Student: The target is a two-component system response regulator from Spirochaetota, and the binder is a 94-residue minibinder.

Target sequence: MNILIVDDKKELCDILEDFLNELNFYKIDKVYNGLEALKKIEEKKYDLMISDIKMPIMDGIELVKNIKKLNISLHIILISGQSDLIESLQNRNLGKYDFLIKPIDTKKLTEILKSIWVF

Starting design: DNDLILRTLKRALKRLAGSDAEMVLEKVKVLHKKYPDVSANTILMIAVFSLKQKVVNAEQVKRYLKIFGVDEKDAKEMGKEIYEVVKIVKKHRQ

Predicted starting complex, target first:
Amino acid sequence: MNILIVDDKKELCDILEDFLNELNFYKIDKVYNGLEALKKIEEKKYDLMISDIKMPIMDGIELVKNIKKLNISLHIILISGQSDLIESLQNRNLGKYDFLIKPIDTKKLTEILKSIWVF
Amino acid sequence: DNDLILRTLKRALKRLAGSDAEMVLEKVKVLHKKYPDVSANTILMIAVFSLKQKVVNAEQVKRYLKIFGVDEKDAKEMGKEIYEVVKIVKKHRQ
Repeated sequence: MNILIVDDKKELCDILEDFLNELNFYKIDKVYNGLEALKKIEEKKYDLMISDIKMPIMDGIELVKNIKKLNISLHIILISGQSDLIESLQNRNLGKYDFLIKPIDTKKLTEILKSIWVF
Repeated sequence: DNDLILRTLKRALKRLAGSDAEMVLEKVKVLHKKYPDVSANTILMIAVFSLKQKVVNAEQVKRYLKIFGVDEKDAKEMGKEIYEVVKIVKKHRQ
């Protein structure tokens, strides 16, 4: 599984990578804004993207809109600090995404991973 | 329990803390009860990461909690309590 982590906080990317390594996921790339993420997705096939919504330059909502235009197979997990923002995204018909509400729950992340990948 | 992530994190904790692993797990349980919006698995993962990084103060642990979305006040208090057990582990394994 090729995983892309997108968050402007490098330490969050590093902690998430370490956690995923403990689950035996090692093919991980890290980028720090939505524009870098789009460039990576155009260069390489990913199976999963984990992205924060609130980011400088290109936020996660804009990133998802641009990914939808590419018509590619990519599972997306969005990280949000607000549950009402998640409901708004679902009502905008931007596709089906999994969400993690802050504070990030590693049990919920693992449950999502189990739904998309056999460990 | 059958929880893969909990079992994986406990194994990592035992590797890093040895006989102190149970002390760290007890602190995780106490913190989850006190701060129920932060899951025990997340607290445990932060403690394991703090041990791996060999953190030298509570401020580093507070920062990890904040970037996972724990608010400033709770992260400050949790960071101090997690660092207390991390410090003991480091002393015992010098």

How does the binder sit?

Tutor: All structures and binding effects here are computed predictions, not laboratory measurements. On binder helix 1, Leu4 meets target Lys114 and Phe119, while Ile5 lies against target Phe19, Leu23 and Thr110. On helix 3, Met45 and Phe49 cover target Ile15, and Lys52 forms salt bridges with target Asp18 and Glu22. Helix 4 rests against target Glu11, Leu12, Ile15 and Ile104.

Student: Binder Phe68, on helix 4, touches target Leu12, Ile15 and Ile104. Does Phe68 to Val reduce affinity?

Tutor: No, it raises predicted affinity, and this design becomes the parent for further substitutions. Valine keeps the contact with target Ile15 and a backbone hydrogen bond to target Ile104. Binder Ile5, Leu9 and Ile46 gain contacts with target Lys107, Phe19 and Ile15, respectively, so the smaller side chain may let the binder settle closer.

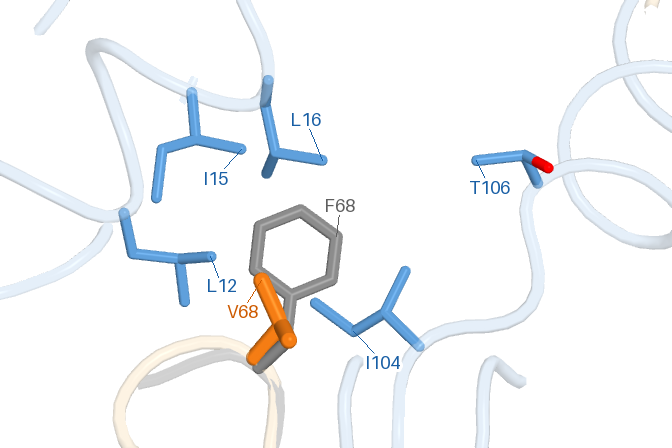
Phe68 to Val, with the old side chain gray, the new one orange, and target Leu12, Ile15 and Ile104 blue. The close-ups each come from a single predicted structure, whose polar contacts are dashed; a bond that most other predictions lack is treated as absent in the text.

Student: Binder Met45, on helix 3, touches target Ile15, Phe19 and Thr106. I need a binder at least as good as the parent. Does Met45 to Lys clear that bar?

Tutor: No, it is predicted to fall far short. The binder has no reliable placement, probably because a charge is costly to bury against this largely hydrophobic patch.

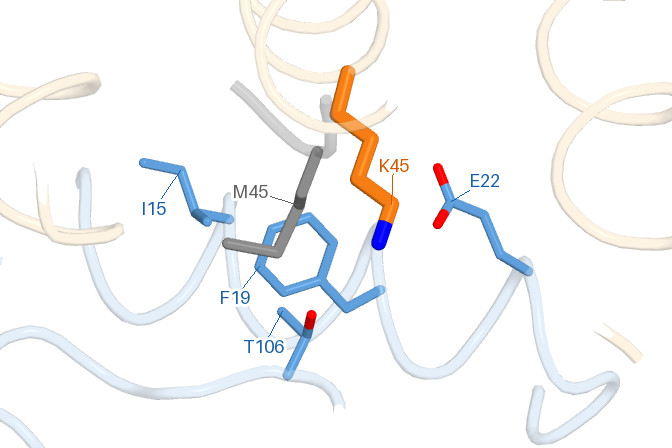
Met45 to Lys, with target Ile15, Phe19 and Thr106.

Student: Binder Gly69, in a loop, just grazes target Lys102 and Pro103. Does Gly69 to Ile lose or gain affinity?

Tutor: It loses a great deal of predicted affinity. Isoleucine finds no lasting partner, and contacts elsewhere disappear, including binder Leu9 against target Phe19. The loop may need a backbone shape that glycine adopts easily.

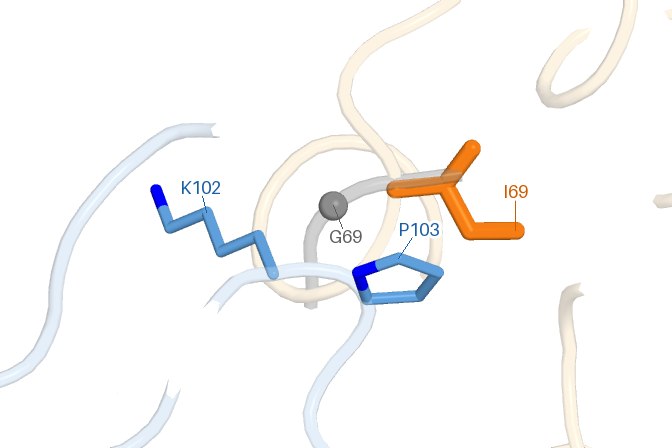
Gly69 to Ile, with target Lys102 and Pro103.

Student: Binder Phe49, on helix 3, lies across target Asp14, Ile15 and Asp18. Should Phe49 to Thr go into affinity maturation?

Tutor: No; it seems to undermine modelled binding severely. The binder's position becomes uncertain, and threonine is plausibly too small to cover that stretch of target helix.

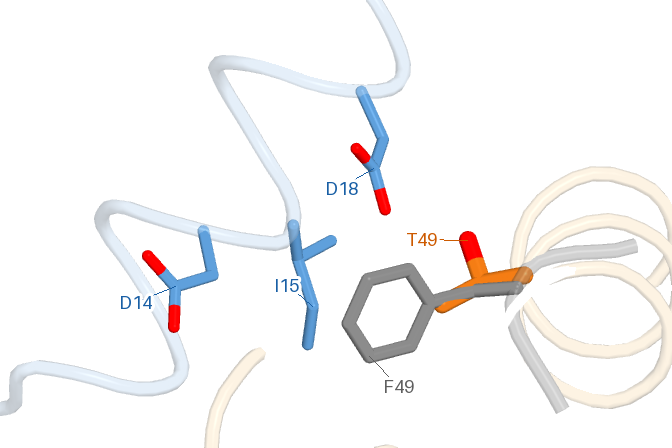
Phe49 to Thr, with target Asp14, Ile15 and Asp18.

Student: Does Phe49 to His, against those same target residues, reduce affinity?

Tutor: No, predicted affinity stays about level, and the parent keeps phenylalanine. Histidine preserves those contacts and adds a hydrogen bond to target Asp18, suggesting that a flat ring serves here even when polar.

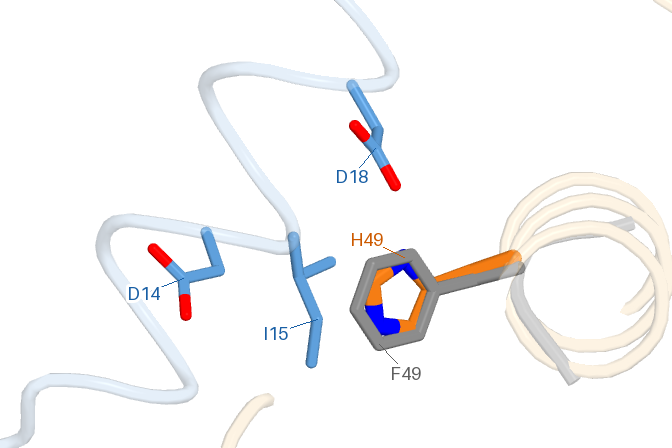
Phe49 to His, with target Asp14, Ile15 and Asp18.

Student: Binder Thr42, on helix 3, hydrogen-bonds to the backbone of target Ile104. Is Thr42 to Asn at least as good as the parent?

Tutor: Yes, it is predicted to match it, though it is not carried forward. Asparagine makes the same bond, so either small polar side chain seems sufficient.

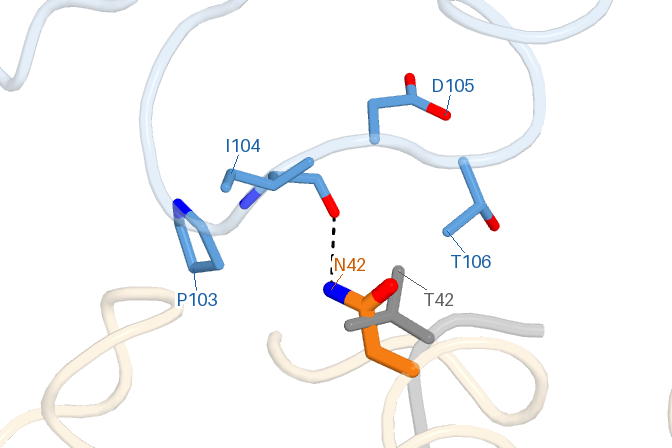
Thr42 to Asn, with target Pro103, Ile104, Asp105 and Thr106.

Student: Binder Arg63, on helix 4, forms a salt bridge with target Glu11. Does Arg63 to Glu lose or gain affinity?

Tutor: Neither, in the prediction, so arginine stays. Glutamate makes no stable contact with the target. The bridge apparently adds little, as often happens when water competes for charged groups.

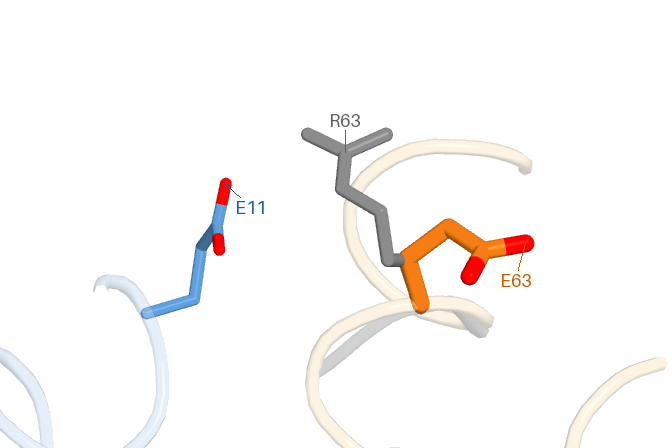
Arg63 to Glu, with target Glu11.

Student: Back at the binder loop that skims target Lys102 and Pro103, should Gly69 to Val go into maturation?

Tutor: No; predicted binding is far worse. No dependable arrangement of the complex emerges. Valine and isoleucine both branch next to the backbone, and this loop may lack the room or geometry for that.

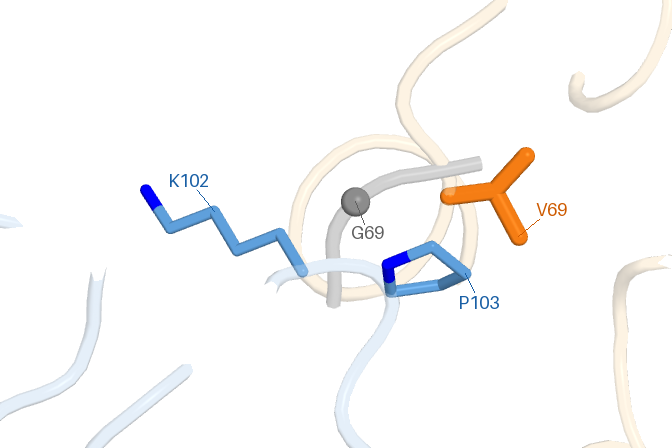
Gly69 to Val, with target Lys102 and Pro103.

Student: Binder Ile67, on helix 4, rests against target Glu11 and Leu12. Does Ile67 to Ala reduce affinity?

Tutor: No, it raises predicted affinity greatly and gives the new parent. Alanine touches the same residues, while binder Arg63 sits less snugly against target Glu11, so the contacts do not explain the gain. Alanine favors helices, and removing a branch near the backbone may relieve strain.

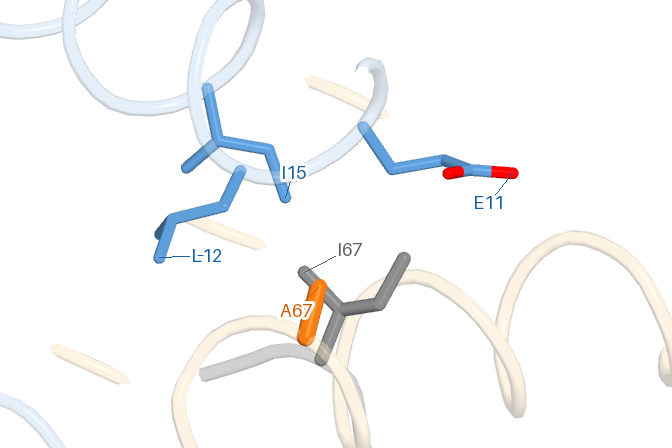
Ile67 to Ala, with target Glu11, Leu12 and Ile15.

Student: Binder Asp37, in a loop, hardly reaches target Pro103. Does Asp37 to Tyr meet the standard of this parent?

Tutor: Yes, it is predicted to surpass it, and becomes the parent. Tyrosine lies against target Pro103. Aromatic rings often pair well with proline, which likely explains the benefit.

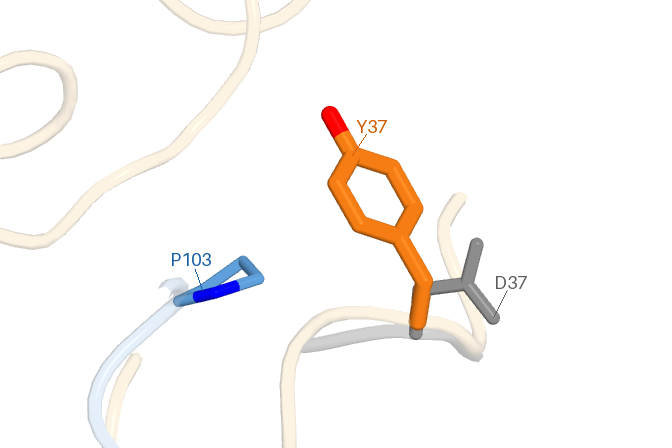
Asp37 to Tyr, with target Pro103.

Student: Binder Val68 touches target Ile15 and shares a backbone hydrogen bond with target Ile104. Does Val68 to Asn lose or gain affinity?

Tutor: It loses predicted affinity, so valine stays. Asparagine meets target Leu12, Pro103 and Ile104 and bonds to the Ile104 backbone, but leaves Ile15. Given phenylalanine's result too, this site seems to prefer something both compact and nonpolar.

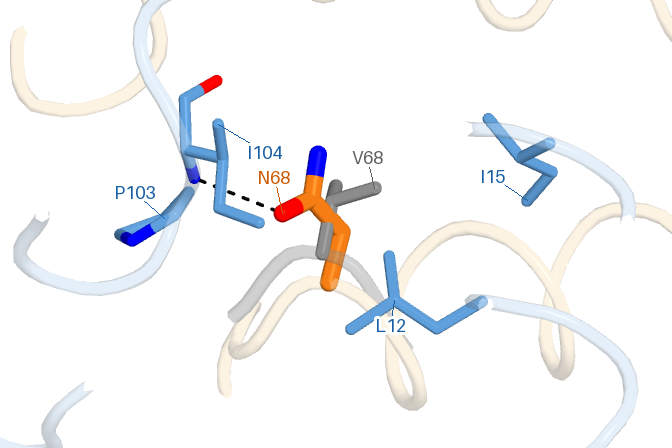
Val68 to Asn, with target Leu12, Ile15, Pro103 and Ile104.

Student: Binder Phe49 still spans target Asp14, Ile15 and Asp18. Does Phe49 to Leu belong in maturation?

Tutor: No; it is predicted to weaken binding. Leucine holds target Ile15 and Asp18 but misses Asp14, and binder Leu9 and Ile46 lose their hydrophobic contacts. Hydrophobicity alone apparently cannot replace the ring.

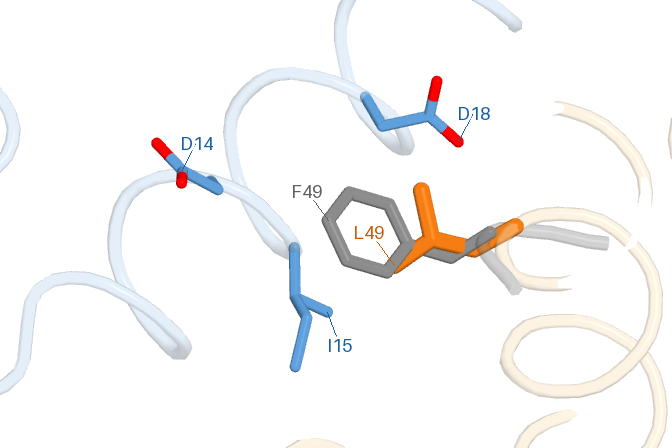
Phe49 to Leu, with target Asp14, Ile15 and Asp18.

Student: And does Phe49 to Ile, on that same surface, reduce affinity?

Tutor: Yes, it reduces predicted affinity. Isoleucine also misses target Asp14, and binder Leu9 and Ile46 again disengage. Only phenylalanine and histidine span the whole patch, which points to the importance of a flat shape.

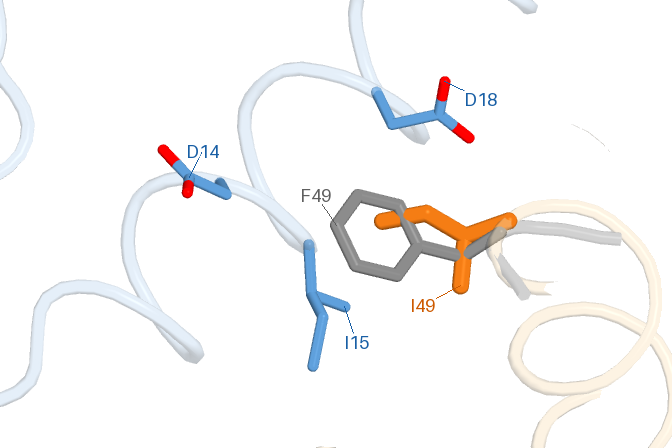
Phe49 to Ile, with target Asp14, Ile15 and Asp18.

Student: Binder Ala67 touches target Glu11 and Leu12. If I need to equal the parent, does Ala67 to Tyr qualify?

Tutor: Yes, the prediction is about the same, and alanine stays. Tyrosine contacts target Lys9 and Glu11, while binder Val68 loses target Ile15. A large residue fits, so isoleucine's drawback is more likely its branching than its size.

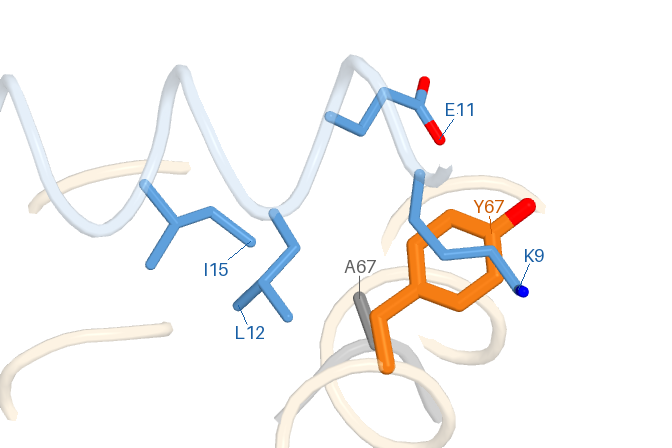
Ala67 to Tyr, with target Lys9, Glu11, Leu12 and Ile15.

Student: Binder Leu9, on helix 1, leans on target Phe19. Does Leu9 to Glu cost affinity or add it?

Tutor: Neither is predicted, and leucine remains. Glutamate still touches target Phe19. Binder Leu6 gains contacts as Leu4 and Ile5 shed some, so the helix may shift to compensate.

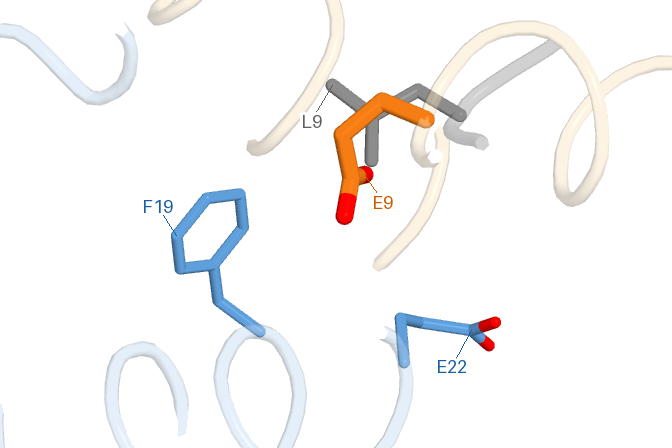
Leu9 to Glu, with target Phe19 and Glu22.

Student: In the parent, Ile5 on helix 1 touches target Phe19, Thr106, Lys107 and Thr110. Should Ile5 to Ser go into maturation?

Tutor: Yes; it seems to boost modelled binding, and this becomes the parent. Serine hydrogen-bonds to target Thr106. Binder Asp3 now reaches target Lys107, and binder Leu4 adds target Leu23 and Thr110. The gain may come from the new bond, the resettled helix, or both.

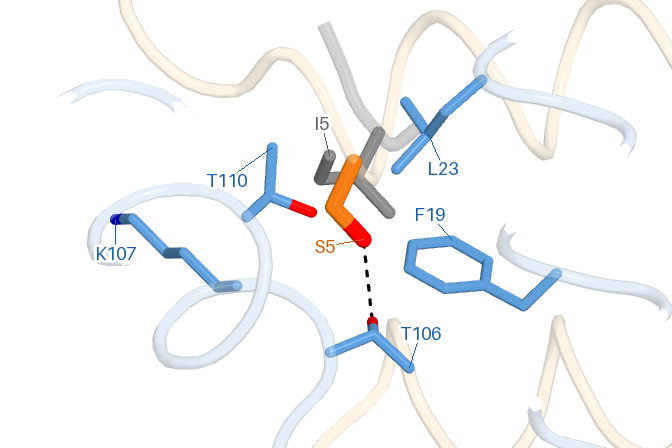
Ile5 to Ser, with target Phe19, Leu23, Thr106, Lys107 and Thr110.

Student: Returning to binder Ala67, against target Glu11 and Leu12, does Ala67 to Ser reduce affinity?

Tutor: No, predicted affinity is essentially unchanged, and alanine is kept. Serine touches the same residues, consistent with this position accepting side chains that do not branch beside the backbone.

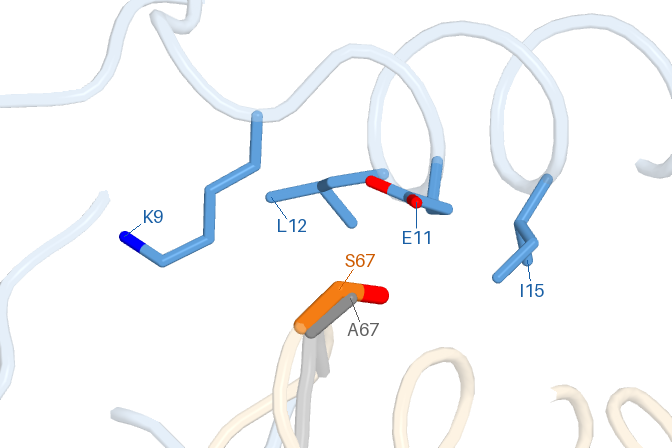
Ala67 to Ser, with target Lys9, Glu11, Leu12 and Ile15.

Student: Binder Glu59, on helix 4, has no persistent contact with the target. Does Glu59 to Asp clear the parent's bar?

Tutor: Yes, it is predicted to match the parent, without replacing it. Aspartate does not engage the target either, so shortening this side chain probably matters little.

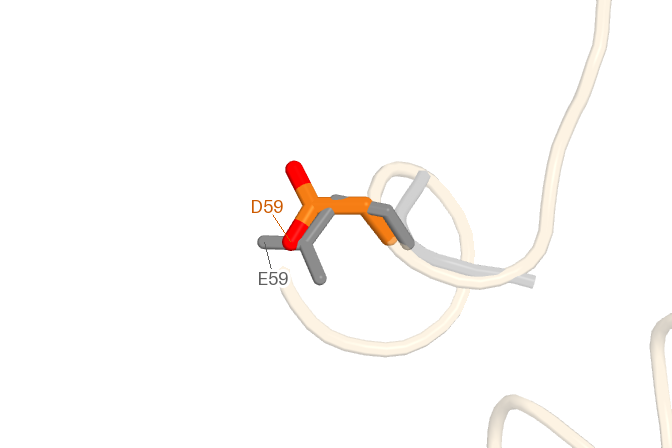
Glu59 to Asp, with no target residue near enough to draw.

Student: Binder Val55, in a loop, also lacks a regular partner on the target. Does Val55 to Glu lose or gain affinity?

Tutor: The prediction shows neither gain nor loss, and valine stays. Glutamate likewise finds no partner, so its charge presumably remains outside the interface.

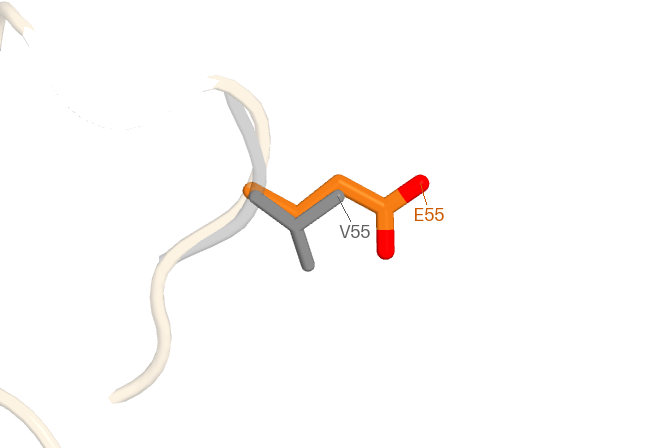
Val55 to Glu, with no target residue near enough to draw.

Student: Which design ranks best overall?

Tutor: The one combining Ile5 to Ser, Asp37 to Tyr, Ile67 to Ala and Phe68 to Val. It is predicted to bind far better than the start, with a confidently modelled interface.

Final design: DNDLSLRTLKRALKRLAGSDAEMVLEKVKVLHKKYPYVSANTILMIAVFSLKQKVVNAEQVKRYLKAVGVDEKDAKEMGKEIYEVVKIVKKHRQ

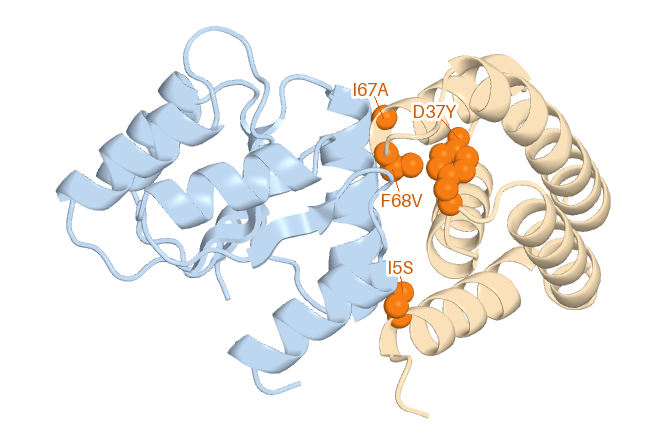
The final complex, with the target pale blue, the binder pale orange, and side chains that differ from the start as orange spheres.

Student: What does this target want from a binder?

Tutor: The predictions favor covering target Ile15 and Phe19, with nonpolar Met45 in the binder and a flat ring, phenylalanine or histidine, at position 49. On binder helix 4, they favor compact, nonpolar Val68, and alanine, serine or tyrosine over isoleucine at 67. Around that center, they favor binder Tyr37 against target Pro103, binder Ser5 bonding to target Thr106, and threonine or asparagine at binder position 42 bonding to the backbone of target Ile104.

Binder positions 9, 55, 59 and 63 tolerate the acidic replacements tried. The predictions argue against lysine at 45, asparagine or a bulky phenylalanine at 68, losing the ring at 49, and putting a branched side chain in place of Gly69.